Designing a minibinder against an Imm51 family immunity protein

The target is a bacterial Imm51 family immunity protein, possibly a single domain of it. The site is mostly loops, with a little helix, and mixes acidic side chains with aromatic ones.

Target sequence: MTKEEMNFEESIKPFELRDGSVCLDLVCSDYLHDVFNTRADEYFQGSGYDWNSLAKVFLKEKRPELSEKMTFDSEGDLFCVRSDDENALKAFIIDFKKACDNRTLILDLFSRAVDEFEI

The starting design is a helical minibinder of 94 residues: SKKEIREKIIEIVKNANEEELEKIAEVLKEQLKKLGFDDLADLLEELLAEGDAKKAIQIVLKLMRVEIDKYYKGEEKKEIKQELLDKIEEKVNN

The predicted pose of the binder on its target:
């Protein structure tokens, strides 16, 4: 692993780059739990499916050109985004991480997130 | 496939009338208790009392999906979802 690869992987923490995907292990992380709690009365729990809702509004409003390249493979305890376009996946997670770290921006985006009632 | 099972349940609930929604809710409550998800079965009763049965069922199915993912994997998860679908279809078609 090169120095540049280590710097990139550190820069996107707590997200982890995997083979063709970027994931967040929700068992071991409380990242943005307080954001999801702002809509707890709508049954947002910070699950991988709720993370999908947040990522989708981000893509729609901030990076719509990347949206068609992303596939969500989340579970209740795992947020996971896949793409066969490595450059698109990296561009997504760089900007999504920046948005997630911007309190005002991410709260505003989340206020428009759509709850997906899917089993 | 697991994807096909999920899509069938979603479609049945989406298109269900009030009588069918009552039957689906009965099945869902029974299956939740069978799995030990008593808190979700209680929540279903509370939400049904608020008067929007379709929304109540959709919320509880979303939450059930999260709980199933925590405790069940692979074939066992598929069997749970298949049993739910089978029970819903049986109840609605009577």
């Amino acid at each position: 692993m090169t120095k540049e690869e280590m710097n990139f992987e550190e820069s996107i923490k707590p997200f982890e780059l995997r083979d063709g995907s970027v994931c967040l292990d929700l068992v071991c992380s409380d990242y943005l739990h307080d954001v999801f709690n702002t809509r707890a009365d709508e049954y947002f729990q910070g699950s991988g499916y709720d993370w999908n809702s947040l990522a989708k509004v981000f893509l729609k409003e901030k990076r719509p050109e990347l949206s068609e390249k992303m596939t969500f493979d989340s579970e209740g305890d795992l947020f996971c985004v896949r793409s066969d376009d490595e450059n698109a996946l990296k561009a997504f997670i760089i900007d999504f991480k920046k948005a997630c770290d911007n309190r005002t921006l991410i709260l505003d985006l989340f206020s428009r997130a759509v709850d997906e009632f899917e089993i | 496939s697991k994807k096909e099972i999920r899509e069938k349940i979603i479609e049945i609930v989406k298109n269900a009338n009030e009588e069918e929604l009552e039957k689906i809710a009965e099945v869902l409550k029974e299956q939740l208790k069978k799995l030990g998800f008593d808190d979700l079965a209680d929540l279903l009763e509370e939400l049904l009392a608020e008067g929007d049965a379709k929304k109540a069922i959709q919320i509880v199915l979303k939450l059930m999906r999260v709980e199933i993912d925590k405790y069940y994997k692979g074939e066992e998860k598929k069997e749970i979802k298949q049993e739910l679908l089978d029970k819903i279809e049986e109840k609605v078609n009577n």

All structures and outcomes here come from computational prediction rather than measurement, so real binding may differ. At the start, binder helix 1 lies against the target's tail at E118 and I119, while helix 4 runs past target Y43, Y49, D50, G76 and D115. Each trial is compared with the baseline, meaning the best design so far.

1. R6Q improves predicted binding and becomes the baseline. In helix 1, arginine forms a salt bridge with target E118 and a hydrogen bond to the I119 backbone, whereas glutamine only grazes F117. The binder shifts, however: its K2 pairs with target E75, K3 bonds to the F72 backbone, and K62 meets F117. The benefit probably comes from this new placement.

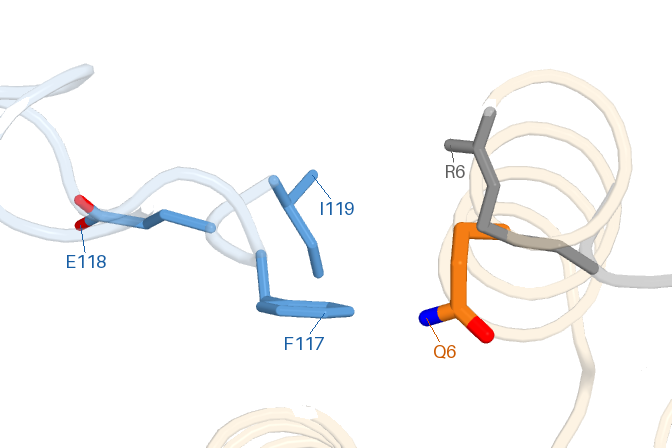
R6Q beside target F117, E118 and I119, with the old side chain in gray, the new one in orange and target residues in blue. Each close-up shows one of several predicted models, with close polar atoms joined by dashes; the discussion ignores those that don't recur across predictions.

2. L43K and I59M together weaken the modelled interaction and are dropped. Position 43 in helix 3 skims target Y43 with either side chain, and methionine rests on that ring as I59 in helix 4 does. Binder K62 gains a bond to the target's E42 backbone, while V66 loses contact with G76. Helix 4 may sit less well, but neither replacement can be singled out.

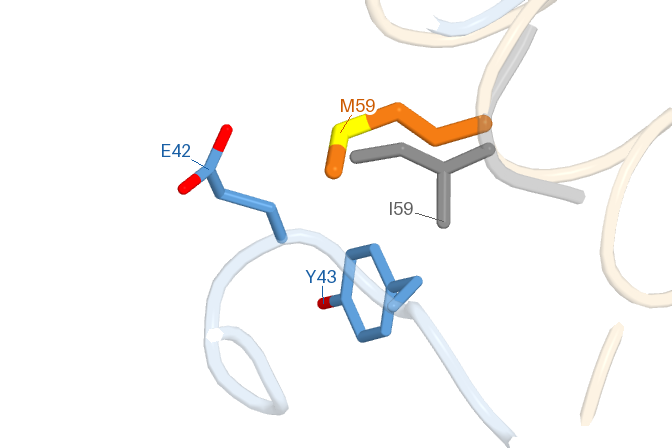
I59M with target E42 and Y43.

3. With L32A and D52N, the design scores above the baseline, and both are kept. Neither position, in helix 2 and a loop respectively, has a lasting contact with the target before or after. Binder K3 even loses its bond to target F72, so the contacts do not explain the gain.

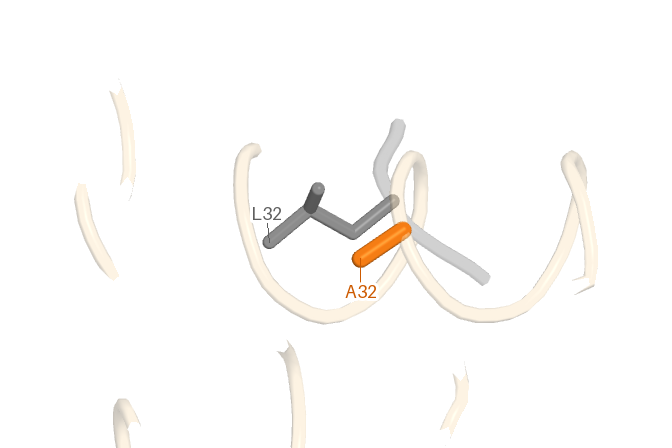
L32A, with no target residue near enough to draw.

4. Q6M strengthens the modelled interaction and is carried forward. Like glutamine, methionine only brushes target F117. Binder Q58 moves from target F117 to I119, D69 settles against Y49, and K2 loses its salt bridge to E75. A nonpolar side chain may suit the surroundings of F117, though the contact changes all occur elsewhere.

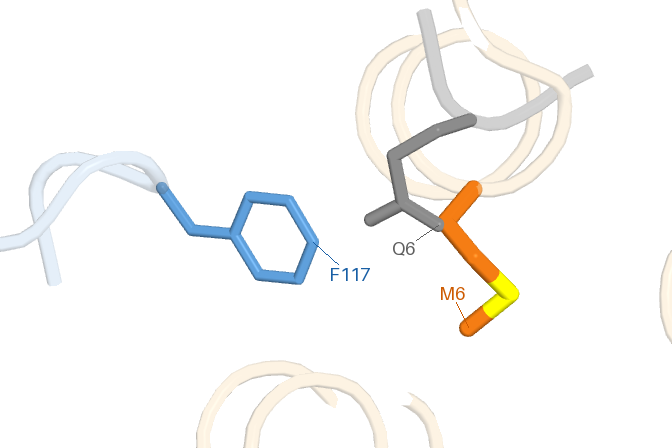
Q6M next to target F117.

5. K14R with I59L greatly reduces predicted binding, so the baseline stands. In helix 1, K14 forms a salt bridge with target E118, which arginine exchanges for a bond to that residue's backbone and contact with I119. Leucine at 59 keeps target Y43 but loses I119. These losses may outweigh the new packing of binder I10, V13 and Q58 on the tail, although the share of each replacement is unknown.

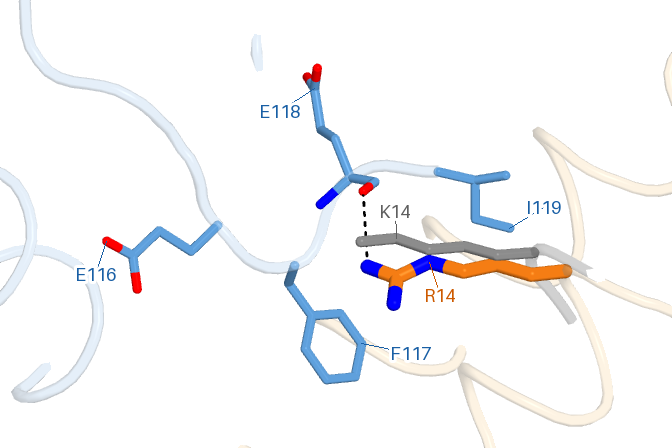
K14R with target E116, F117, E118 and I119.

6. M6Y leaves predicted binding about unchanged and is not adopted. Tyrosine lies more fully against target F117 than methionine does, but binder R65 loses that ring and Q58 loses target I119. The gain and the losses plausibly cancel.

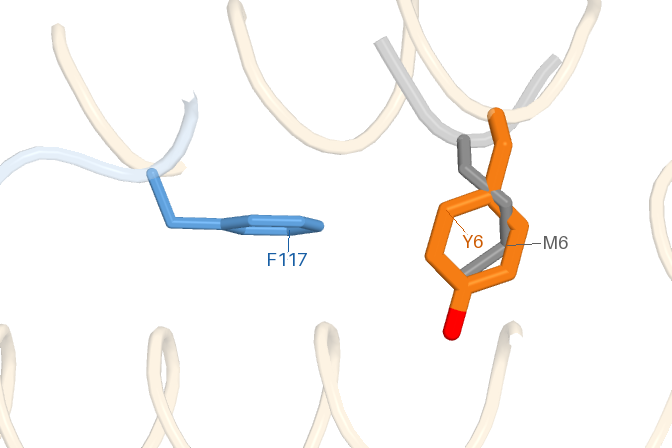
M6Y beside target F117.

7. The pair V66Y and D69Y scores far below the baseline and is discarded. In helix 4, V66 nestles against target S47, Y49 and G76, while D69 hydrogen-bonds to Y49 and the G76 backbone. With the tyrosines, the binder cannot be placed reliably, so there are no new contacts to interpret. Two large rings may be too much for this close approach.

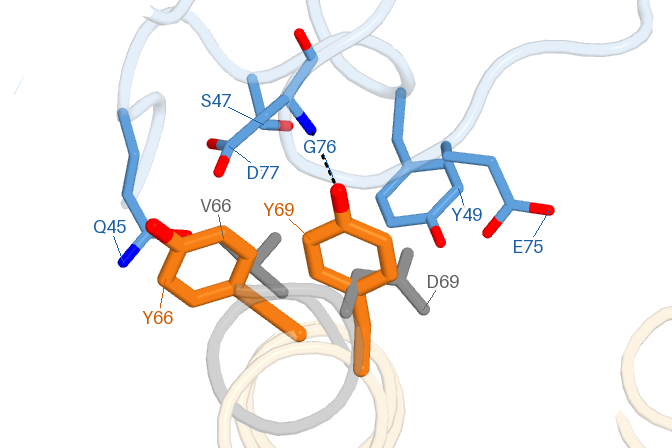
V66Y and D69Y with target Q45, S47, Y49, E75, G76 and D77.

8. K55R makes no appreciable difference to predicted binding, and lysine stays. Both side chains reach from helix 4 to lean on target I119, as might be expected of two long, positively charged residues.

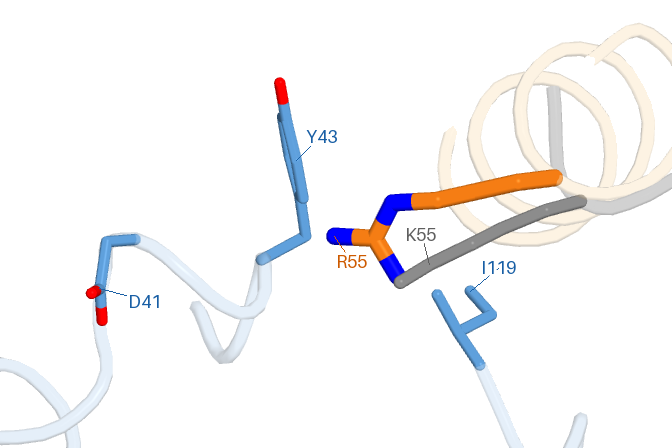
K55R with target D41, Y43 and I119.

9. After K62V, the modelled interaction gets much weaker, and the replacement is rejected. From helix 4, lysine forms salt bridges with target D50 and D115, bonds to the Y43 backbone, and lies along F117 and I119. Valine retains only F117, and binder D69 also stops packing against target Y49. The likely cause is that a short, uncharged side chain cannot serve this cluster of oxygen atoms.

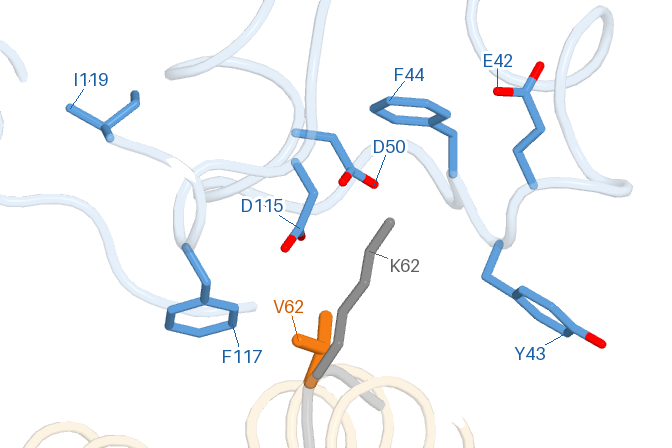
K62V among target Y43, D50, D115, F117 and I119.

10. D69H sharply reduces predicted binding, so aspartate remains. Histidine still hydrogen-bonds to target Y49 and touches E75 and G76, but the bond to the G76 backbone disappears, as does the packing on Y49. Binder V66 also loses G76. This suggests that a close fit to the loop backbone matters and that the Y49 bond alone is insufficient.

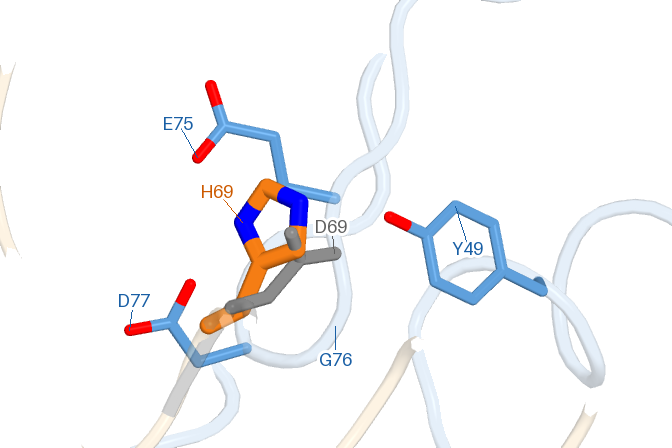
D69H with target Y49, E75, G76 and D77.

11. L47K scores about level with the baseline and is set aside. Leucine in helix 3 hardly reaches target Y43, whereas lysine hydrogen-bonds to it, and binder K62 gains contact with the same residue. A bond at the rim may add little because water is an equally good partner.

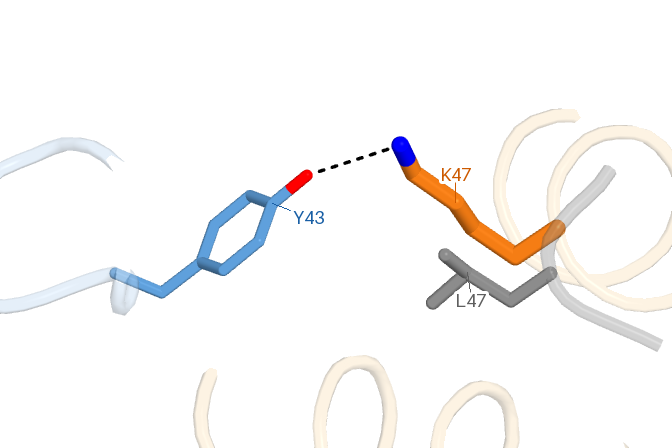
L47K beside target Y43.

12. R65Y greatly improves predicted binding and enters the baseline. Arginine in helix 4 contacts target Y49 and F117 and forms a salt bridge with E116. Tyrosine gives up the bridge but keeps both aromatic neighbours, which its ring probably fits better. Binder M6 closes onto target F117, and K2 pairs with D73 and E75, which may also help. Meanwhile, binder L63, V66 and D69 lose packing on target Q45, S47 and Y49, respectively.

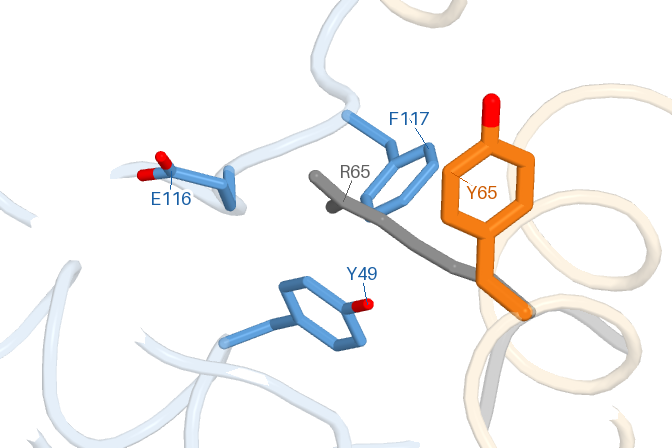
R65Y with target Y49, E116 and F117.

13. With K62Q, predicted binding is reduced, and lysine is retained. Glutamine is polar and longer than valine, yet it too keeps only target F117, losing the salt bridges to D50 and D115 and the bond to the Y43 backbone. Both results point to a need for positive charge as well as reach.

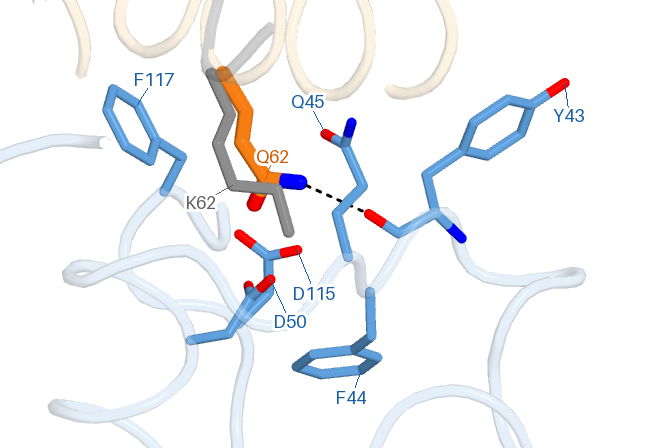
K62Q among target Y43, F44, Q45, D50, D115 and F117.

14. D69L makes the modelled interaction far weaker and is not kept. Leucine removes a negative charge close to target E75 and lies against E75, G76 and D77, but it cannot hydrogen-bond to Y49 or the G76 backbone. Binder V66 again loses G76, and Q58 loses its bond to target E118. Aspartate's bonds and compact shape seem to be worth more than relief from charge repulsion.

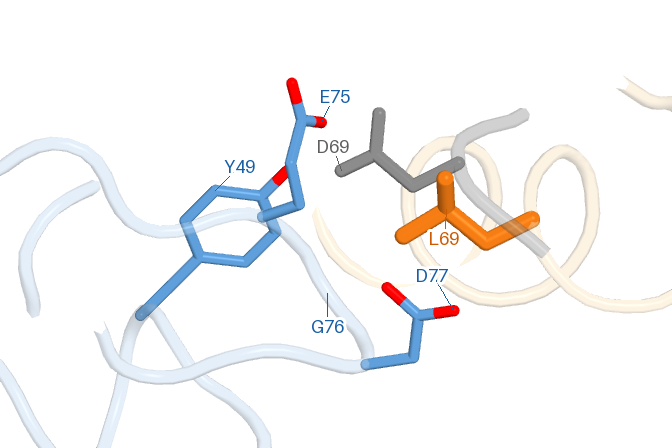
D69L with target Y49, E75, G76 and D77.

15. Combining M6R and K8E leaves predicted binding essentially unchanged, and neither is adopted. Arginine keeps target F117 and adds contact with Y49 and a salt bridge to E116, while position 8 in helix 1 stays out of the interface. Binder K2 loses its bridges to target D73 and E75, and V13 loses I119, so the new contacts may simply replace the old.

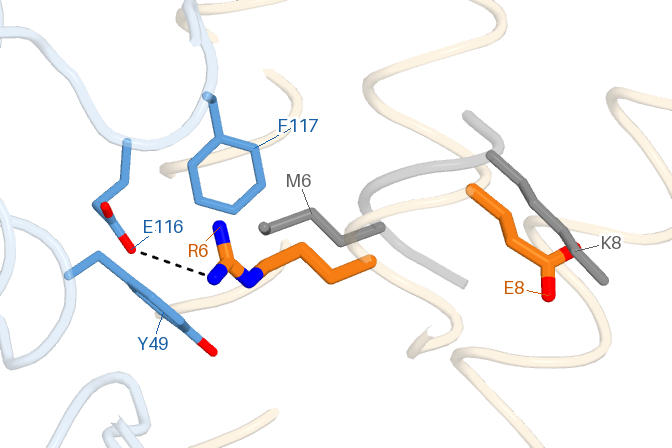
M6R and K8E with target Y49, E116 and F117.

16. For L47V, the modelled interaction is about as strong as before, so leucine stays. Either side chain only skims target Y43, and a new salt bridge between binder K3 and target E116 brings no evident benefit. As in trial 11, position 47 looks tolerant.

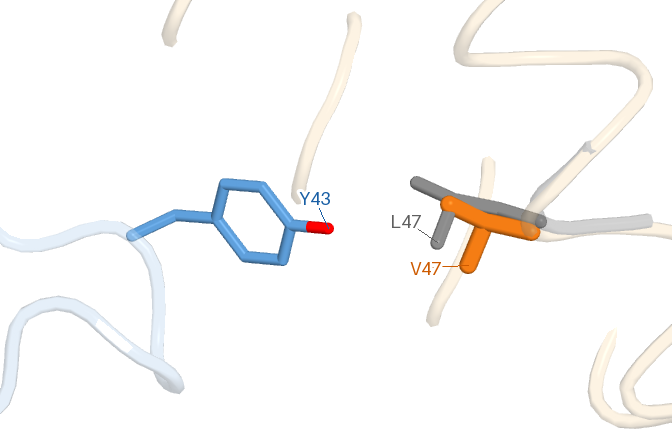
L47V beside target Y43.

17. M6R with Q58R scores roughly the same as the baseline, which is retained. R6 again keeps target F117 and pairs with E116. In helix 4, Q58 hydrogen-bonds to target E118 and the I119 backbone, whereas arginine forms salt bridges with D115 and E118 and preserves the packing along the tail. Binder L43 also gains contact with target Y43. The cost of stripping water from the added charges may offset their attraction.

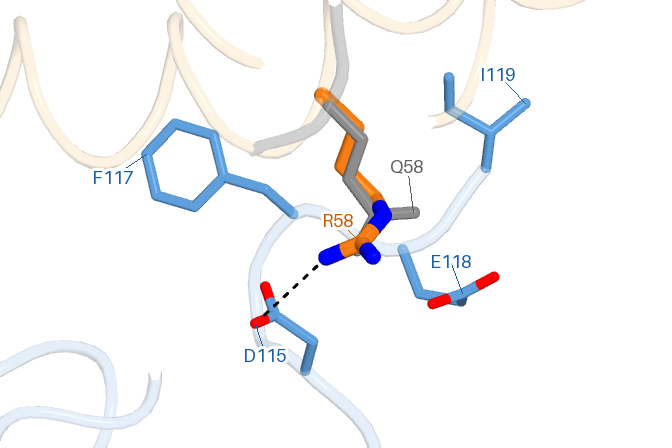
Q58R with target D115, F117, E118 and I119.

18. K3I and I10Y together cause a large drop in predicted binding and are discarded. In helix 1, K3 rests on target F72 and bonds to its backbone, while isoleucine merely grazes S74. Tyrosine at 10 keeps target F117 and adds packing and backbone bonds at E118 and I119. Binder K2 gains packing on target E75, but V66 loses G76. Either the lost F72 contact or displacement by the larger ring could be responsible.

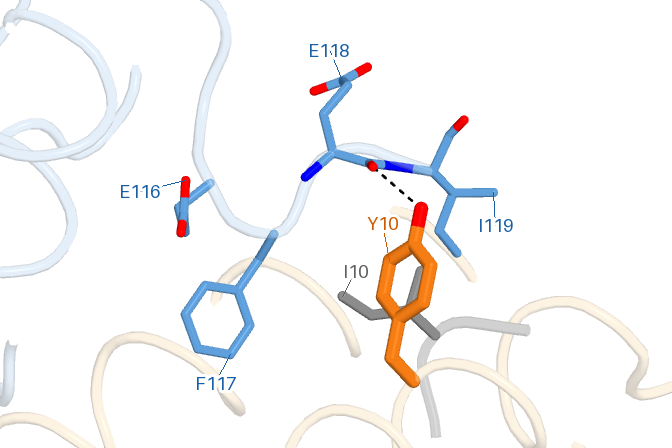
I10Y with target E116, F117, E118 and I119.

The best design is the one from trial 12, which carries R6M, L32A, D52N and R65Y relative to the start. Its predicted binding is greatly improved, and its interface is modelled with confidence.

Final sequence: SKKEIMEKIIEIVKNANEEELEKIAEVLKEQAKKLGFDDLADLLEELLAEGNAKKAIQIVLKLMYVEIDKYYKGEEKKEIKQELLDKIEEKVNN

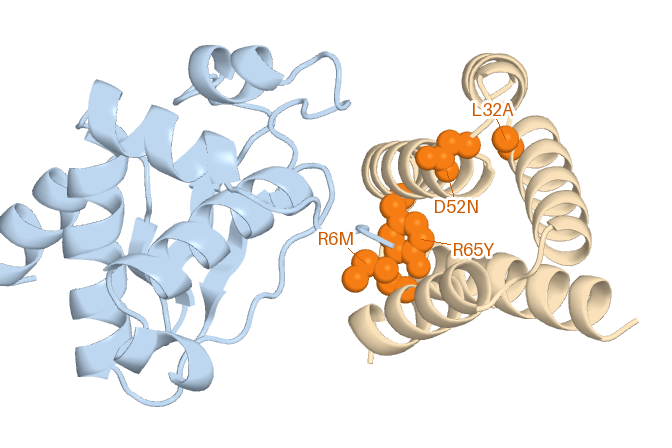
The final complex, with the target in pale blue, the binder in pale orange and the side chains that differ from the start as orange spheres.

The predictions favor an interface built on binder helix 4. Position 62 does best as lysine, reaching target D50, D115 and the Y43 backbone. Position 65 favors tyrosine over arginine against target Y49 and F117. At 69, aspartate bonds to both target Y49 and the G76 backbone, with the compact V66 beside it. Every trial in which V66 loses G76 scores below its baseline, although none isolates that contact. Binder I59 covers target Y43, and Q58 lies along the tail.

Helix 1 supports this arrangement, with K2 near target D73 and E75, K3 on F72, and M6 and I10 on F117. Position 6 appears fairly permissive once the binder has shifted, and the replacements tried at 47 and 55 change little. A32 and N52 help as a pair for reasons the contacts do not reveal.

The predictions argue against neutral side chains at 62, against residues at 69 that give up the backbone bond, and against large rings at 66 and 69 together. They also disfavor L43K with I59M, K14R with I59L, and K3I with I10Y, each tested only as a pair. Extra polar contacts around the rim generally bring little predicted gain, so the priority is to preserve the charge at 62, the aromatic packing at 65 and the close fit of 66 and 69 to the target's G76 loop.